# Nanobody substitutions against a transposase IS200-like protein

A tyrosine on one strand of the target offers a binder both an aromatic face to lean on and a hydroxyl for hydrogen bonding. The target is a transposase IS200-like domain-containing protein from the Parcubacteria group, and the binder is a nanobody. All structures and effects on binding described here come from computation, not experiment.

Target sequence: MYPQLKNRKKILWQKHDYSSCGFYFVTICIQNMECVFGDVKNGKMILNVYGEIVKKCWINIPRHFKHVQLDEFVVMPNHIHGIINMQRDVGNADLRSLRTNDRTKMKLPKIIHGFKSSVTRIVRQTHNDYTFAWQRSFYDHIIRNDADLQRIRKYIKNNPKNTA

Starting nanobody: QVQLQESGGGLVQAGGSLRLSCTASGRTGVLLSSGWFRQAPGKEREFVATVNKILGSTDYADSVKGRFTISRDNAKNTVYLQMNSLKPEDTAVYYCAASFGLRPRREGEFDYWGQGTQVTVSS

Numbering is sequential along each chain. The tyrosine, target Y139, meets the binder's CDR3. CDR1 reaches target M33 and H79, while CDR2 lies against the helical residues D148, R151, I152 and Y155. Each step alters the running best, initially the starting nanobody, and every substitution is in the binder.

## Step 1: F100H + L102V

In CDR3, F100 rests against target C29, M33 and Y139, and L102 against F25 and H141. Relative to the running best, this pair makes a poorer predicted binder. Both replacements keep their partners, but a polar ring and a shorter branch probably cover these largely nonpolar surfaces less well.

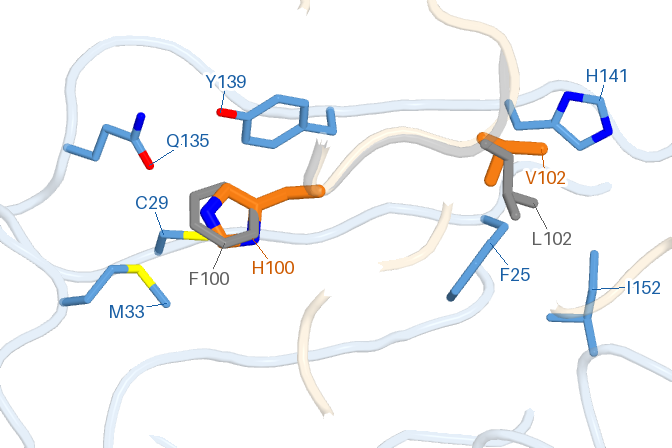
F100H + L102V near target F25, M33, Y139 and H141, with old side chains gray, new ones orange and target residues blue. Each close-up shows one of several predicted models, with close polar atoms joined by dashes; the text follows the consensus of the predictions, so the two can differ.

## Step 2: R27L + L55T

R27 in CDR1 grazes target C35, while L55 in CDR2 lies against D148, R151 and I152. With the running best as the baseline, these substitutions sharply lower predicted affinity. No reliable pose emerges. Threonine may be too short and polar to replace leucine against the helix.

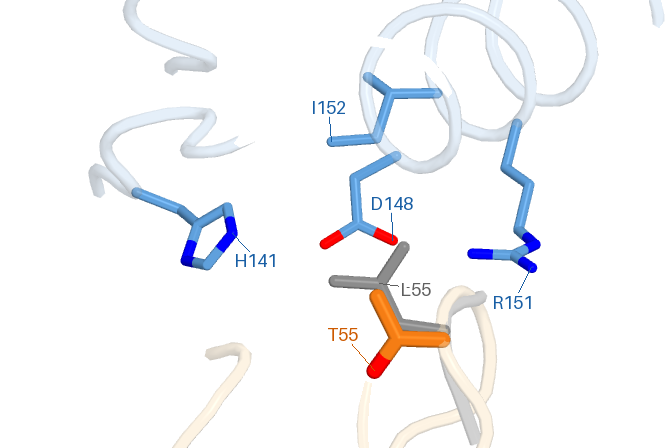
L55T near target D148, R151 and I152.

## Step 3: I54R + L55F + L102G

I54 contacts target F25, I152 and Y155, between the patches covered by L55 and L102. Upon these substitutions, the complex is predicted to form far less readily. The binder cannot be placed with confidence, plausibly because an aliphatic cluster gains charge and bulk while losing a side chain.

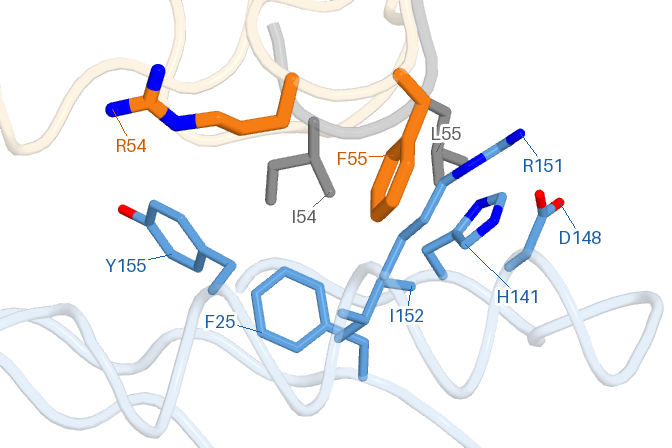
I54R + L55F, overlaid on the earlier pose, near target F25, I152 and Y155.

## Step 4: G29Y + L55R + L102P

Binder G29 in CDR1 skims target Y155, while L55 meets the helix and L102 meets F25 and H141. After these changes, the binder is expected to bind much more loosely. Its placement is again uncertain. Arginine could repel target R151 and proline could distort CDR3, though neither effect is isolated.

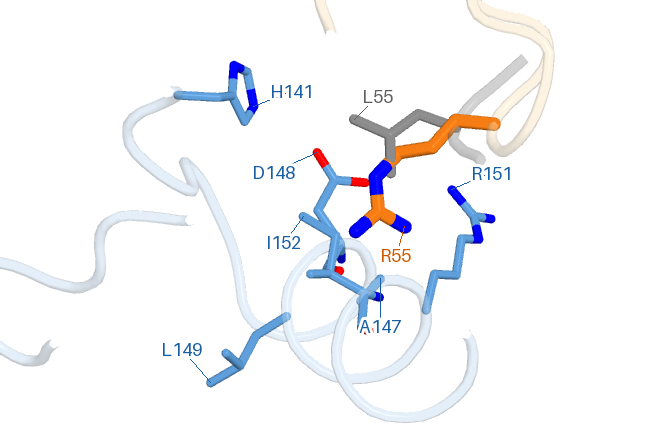
L55R, overlaid on the earlier pose, near target D148, R151 and I152.

## Step 5: F100L + R103P + D111E

F100 covers target C29, M33 and Y139. Also in CDR3, R103 touches H141 near the like-charged R144, and D111 forms a salt bridge with K6 and a hydrogen bond to Y139. With these substitutions, the binder now engages the modelled target less readily. L100 loses M33, P103 hardly reaches H141, and E111 keeps Y139 but loses K6. Reduced coverage by CDR3 is a plausible cause.

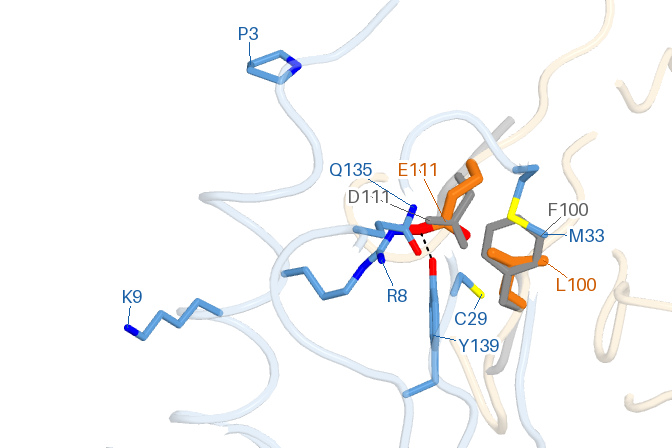
F100L + D111E near target C29, M33 and Y139.

## Step 6: R27S + G29F + G101I

Binder R27, G29 and, in CDR3, G101 only brush target C35, Y155 and Y139, respectively. Relative to the running best, the variant is a poorer predicted binder. Yet F29 gains target P77, H79 and T163, I101 meets Y139, and binder R103 pairs with D148. These added contacts do not explain the decline.

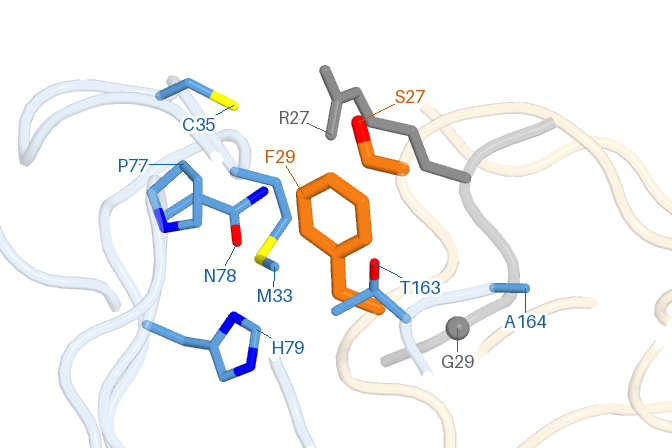
G29F + R27S near target M33, P77, H79 and T163.

## Step 7: R103H + D111V

R103 lies against target H141, and D111 bonds with K6 and Y139. With the running best as the baseline, predicted affinity stays about level, and the substitutions are not retained. Both new residues make only marginal contact, but the pose shifts and binder R27 pairs with target D39. Such gains may offset the losses.

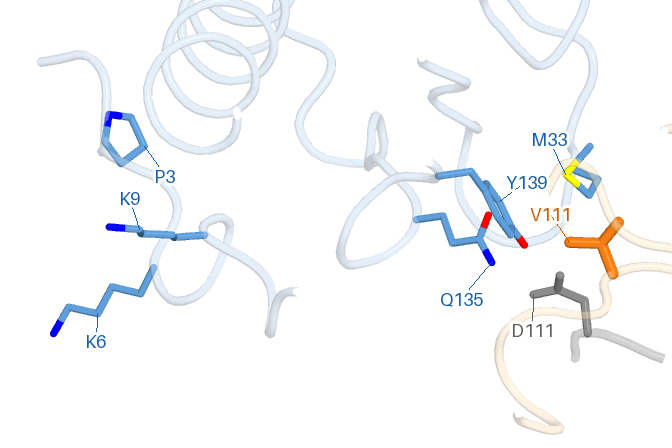
D111V near target K6, Q135 and Y139.

## Step 8: L32W + L102N + R106M

Binder L32 in CDR1 contacts target F25 and Y155, L102 contacts F25 and H141, and R106 in CDR3 has no lasting partner. Upon substitution, the complex is predicted to form less readily. W32 reaches F25, H141 and I152, while N102 hydrogen-bonds to H141 but leaves F25. The pose shifts and binder I54 loses F25 and I152, suggesting a disturbed hydrophobic cluster.

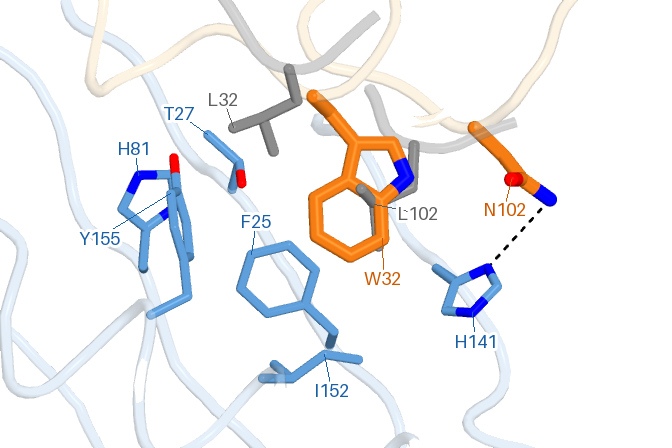
L32W + L102N near target F25, H141, I152 and Y155.

## Step 9: V30A + G101R

V30 in CDR1 touches target M33 and H79, whereas G101 scarcely reaches Y139. After these substitutions, the binder is predicted to bind more tightly and becomes the running best. A30 keeps H79, and R101 lies along Y139. In a shifted pose, binder R27 gains M33 and K53 gains Y155. The smaller alanine may permit this reseating, although arginine could equally drive it.

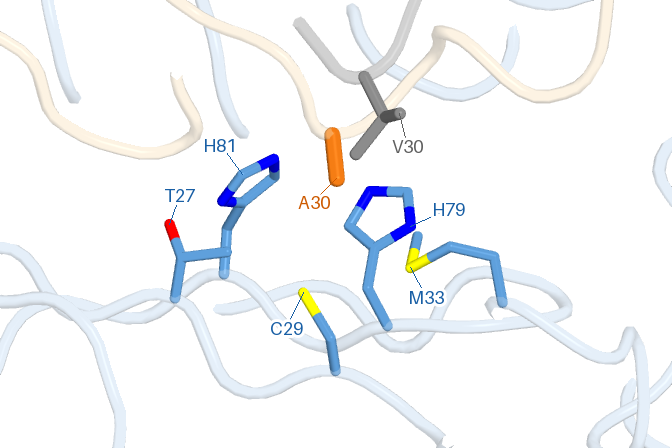
V30A near target C29, M33 and H79.

## Step 10: R27L + D111N

Binder R27 now touches target M33, hydrogen-bonds to its backbone and pairs with E34, while D111 hydrogen-bonds to Y139. With this pair, the binder is expected to engage the target more readily, and both substitutions are carried forward. L27 keeps a nonpolar contact with M33, and N111 preserves the bond to Y139, so neither charge seems necessary. R27L also appeared in step 2, which points to L55T as the likelier liability there.

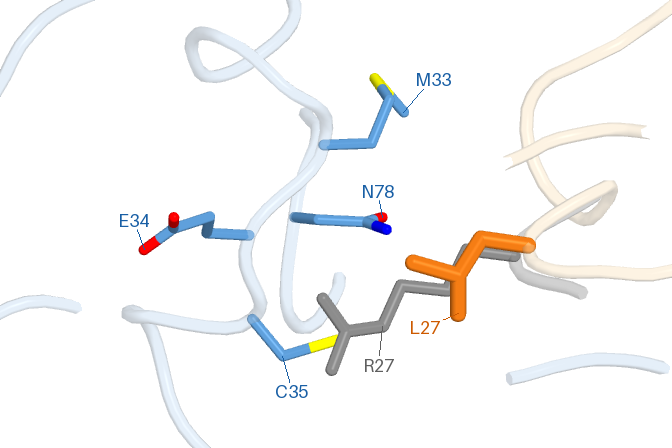
R27L near target M33 and E34.

## Step 11: G29K + N52D + F100Y

Binder G29 grazes target H79 and Y155, N52 in CDR2 has no stable contact, and F100 covers C29, M33 and Y139. Relative to the running best, the variant is a better predicted binder and replaces it. K29 hydrogen-bonds to the backbone of target N159 and N162, D52 has no steady partner, and Y100 keeps the ring's contacts. Binder L55 and L102 also close onto I152. The lysine's bonds are a plausible, though unisolated, source of the gain.

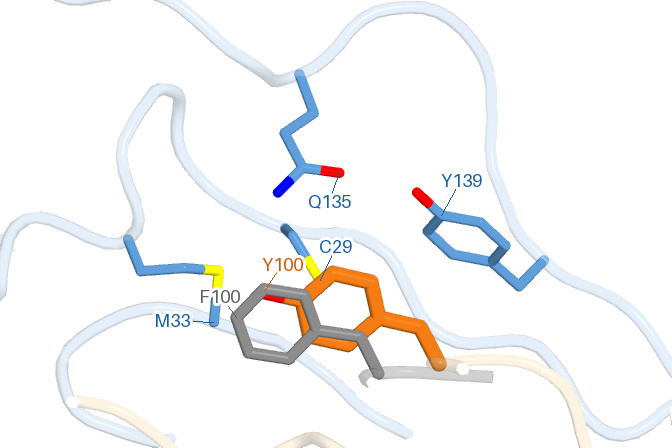
F100Y near target C29, M33 and Y139.

## Step 12: L27F + I54Y + Y100F

L27 touches target M33, I54 sits among F25, I152 and Y155, and Y100 spans C29, M33 and Y139. With the running best as the baseline, these substitutions greatly lower predicted affinity. No dependable pose results. Earlier designs accommodate F100, so crowding by the new rings at 54 or 27 is more likely responsible.

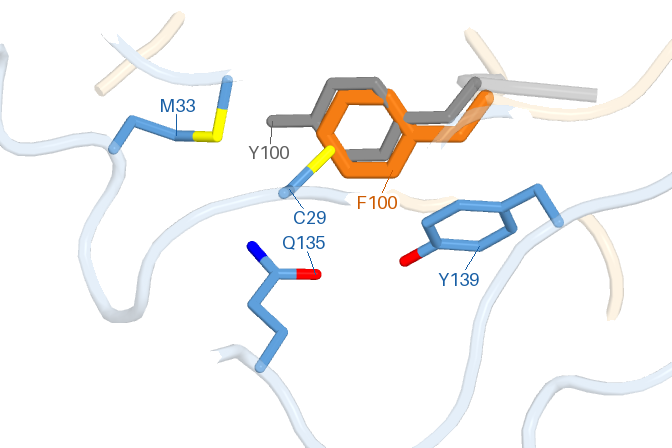
Y100F near target C29, M33 and Y139.

## Step 13: Y100N + G108M

Y100 bridges target C29, M33 and Y139, while G108 in CDR3 makes no persistent contact. Upon substitution, the modelled complex forms far less readily. N100 retains only Y139, and M108 finds no steady partner. A small amide probably cannot replace the ring against the sulfur-containing side chains, though losing glycine may also strain the loop.

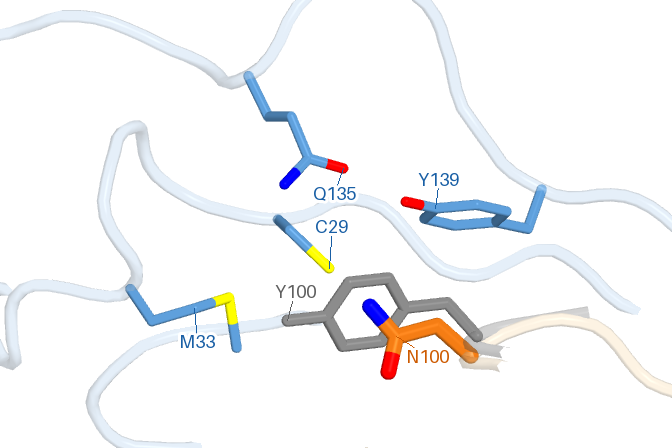
Y100N near target C29, M33 and Y139.

## Step 14: L102N + R103K

L102 contacts target F25, H141 and I152, and R103 adjoins H141. After these substitutions, the binder is expected to bind far more loosely. Its position is unresolved. Since lysine preserves the charge at 103, a polar amide in the hydrophobic cluster is the stronger suspect, consistent with step 8.

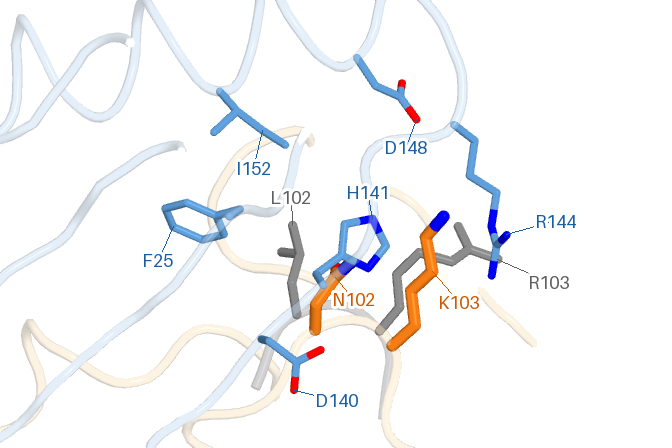
L102N + R103K, overlaid on the earlier pose, near target F25, H141 and I152.

## Step 15: A30S + R101Y

A30 touches target H79, while R101 lies along Y139 and engages D140 through a salt bridge and a backbone hydrogen bond. So altered, the binder is predicted to engage the target much less readily. It adopts a different pose, with S30 only skimming M33 and N78, and Y101 only Q31 and Q135. Either substitution could have unseated it.

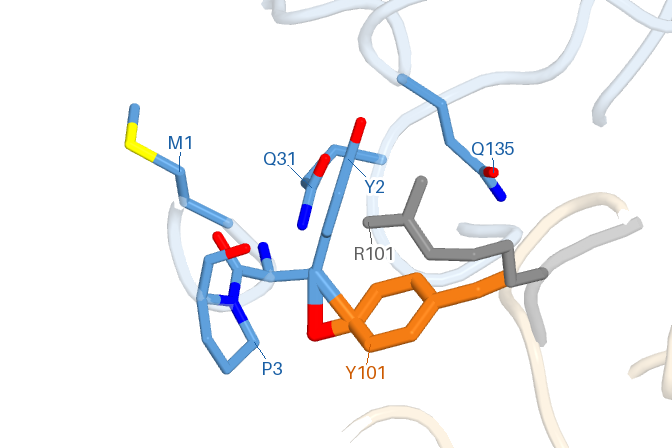
R101Y, with the earlier binder overlaid on the new pose, near target Q31 and Q135.

## Step 16: T28V + K53L

T28 in CDR1 brushes target A164, and K53 in CDR2 rests on Y155 while hydrogen-bonding to the A164 backbone. Relative to the running best, this pair makes a far poorer predicted binder. V28 has no lasting contact, L53 keeps only Y155, and binder K29 loses its bonds to N159 and N162. The lysines may jointly secure the target's C-terminal segment.

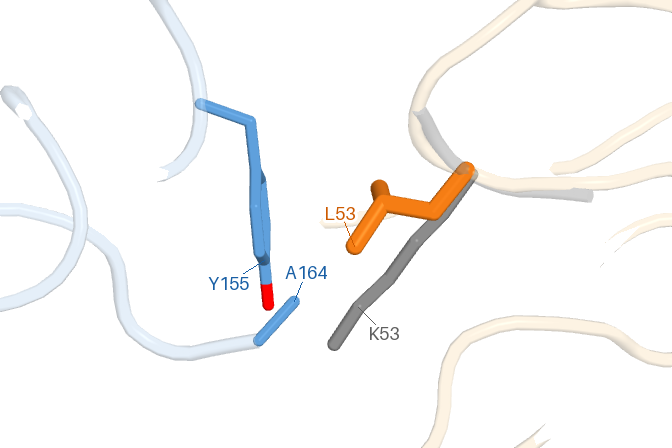
K53L near target Y155 and A164.

## Step 17: A30S + N111I

A30 contacts target H79, and N111 both touches and hydrogen-bonds to Y139. With the running best as the baseline, predicted affinity falls steeply. S30 keeps H79, but I111 nearly loses Y139. The lost bond may matter, although valine at 111 was tolerated in step 7's shifted pose. A30S, shared with step 15, may instead carry a cost for placing a hydroxyl in the interface.

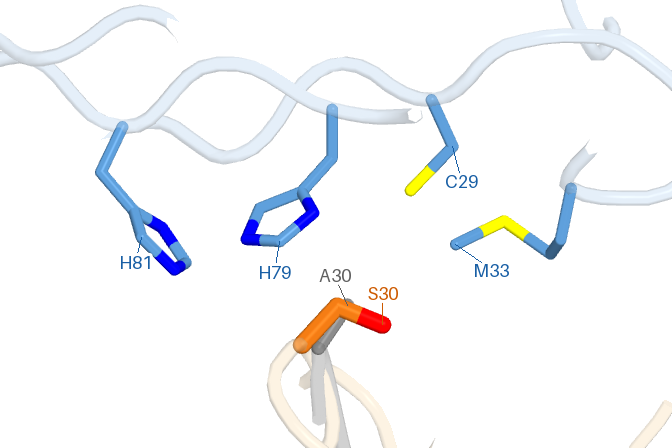
A30S near target C29, M33 and H79.

## Step 18: Y100F + R101L

Y100 covers target C29, M33 and Y139, and R101 engages Y139 and D140. Upon substitution, the complex is predicted to form about as readily, and the running best stands. F100 keeps the same partners, while L101 keeps Y139 but loses D140. The ring at 100 and contact with Y139 therefore seem more important than the hydroxyl or the salt bridge.

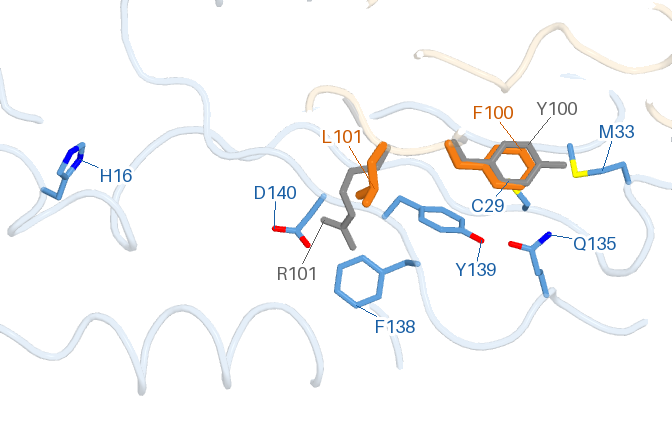
Y100F + R101L near target M33, Y139 and D140.

## The resulting design and the site's preferences

The overall best comes from step 11 and carries R27L + G29K + V30A + N52D + F100Y + G101R + D111N. It has a confidently modelled interface and is predicted to bind far better than the start.

Final nanobody: QVQLQESGGGLVQAGGSLRLSCTASGLTKALLSSGWFRQAPGKEREFVATVDKILGSTDYADSVKGRFTISRDNAKNTVYLQMNSLKPEDTAVYYCAASYRLRPRREGEFNYWGQGTQVTVSS

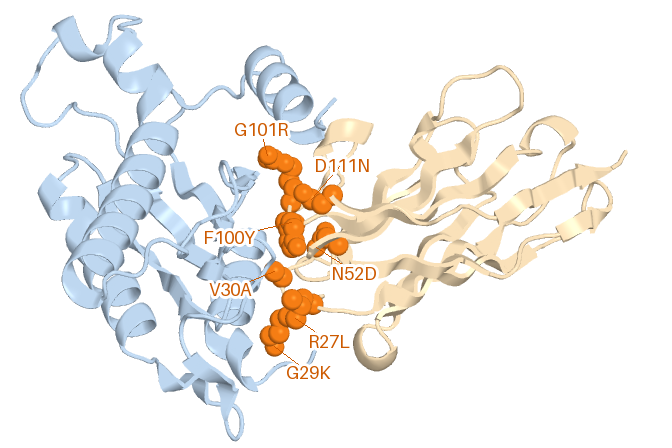
The whole final complex, with the target pale blue, the binder pale orange and side chains that differ from the start as orange spheres.

Because the substitutions come in groups, preferences at single positions remain inferences. The predictions favor an aliphatic cluster of binder L32, I54, L55 and L102 over target F25, I152 and Y155. They also favor phenylalanine or tyrosine at binder 100, spanning target C29, M33 and Y139. Arginine or leucine at 101 can lie along Y139, while asparagine at 111 hydrogen-bonds to it.

Around this center, the favored binder has leucine at 27 against target M33, alanine at 30 against H79, and lysines at 29 and 53 bonding to the target's C-terminal backbone. The predictions argue against adding polarity, charge or aromatic bulk to the aliphatic cluster, or shortening its side chains. They likewise disfavor smaller or more polar residues at 100, serine at 30 and the loss of lysine at 53.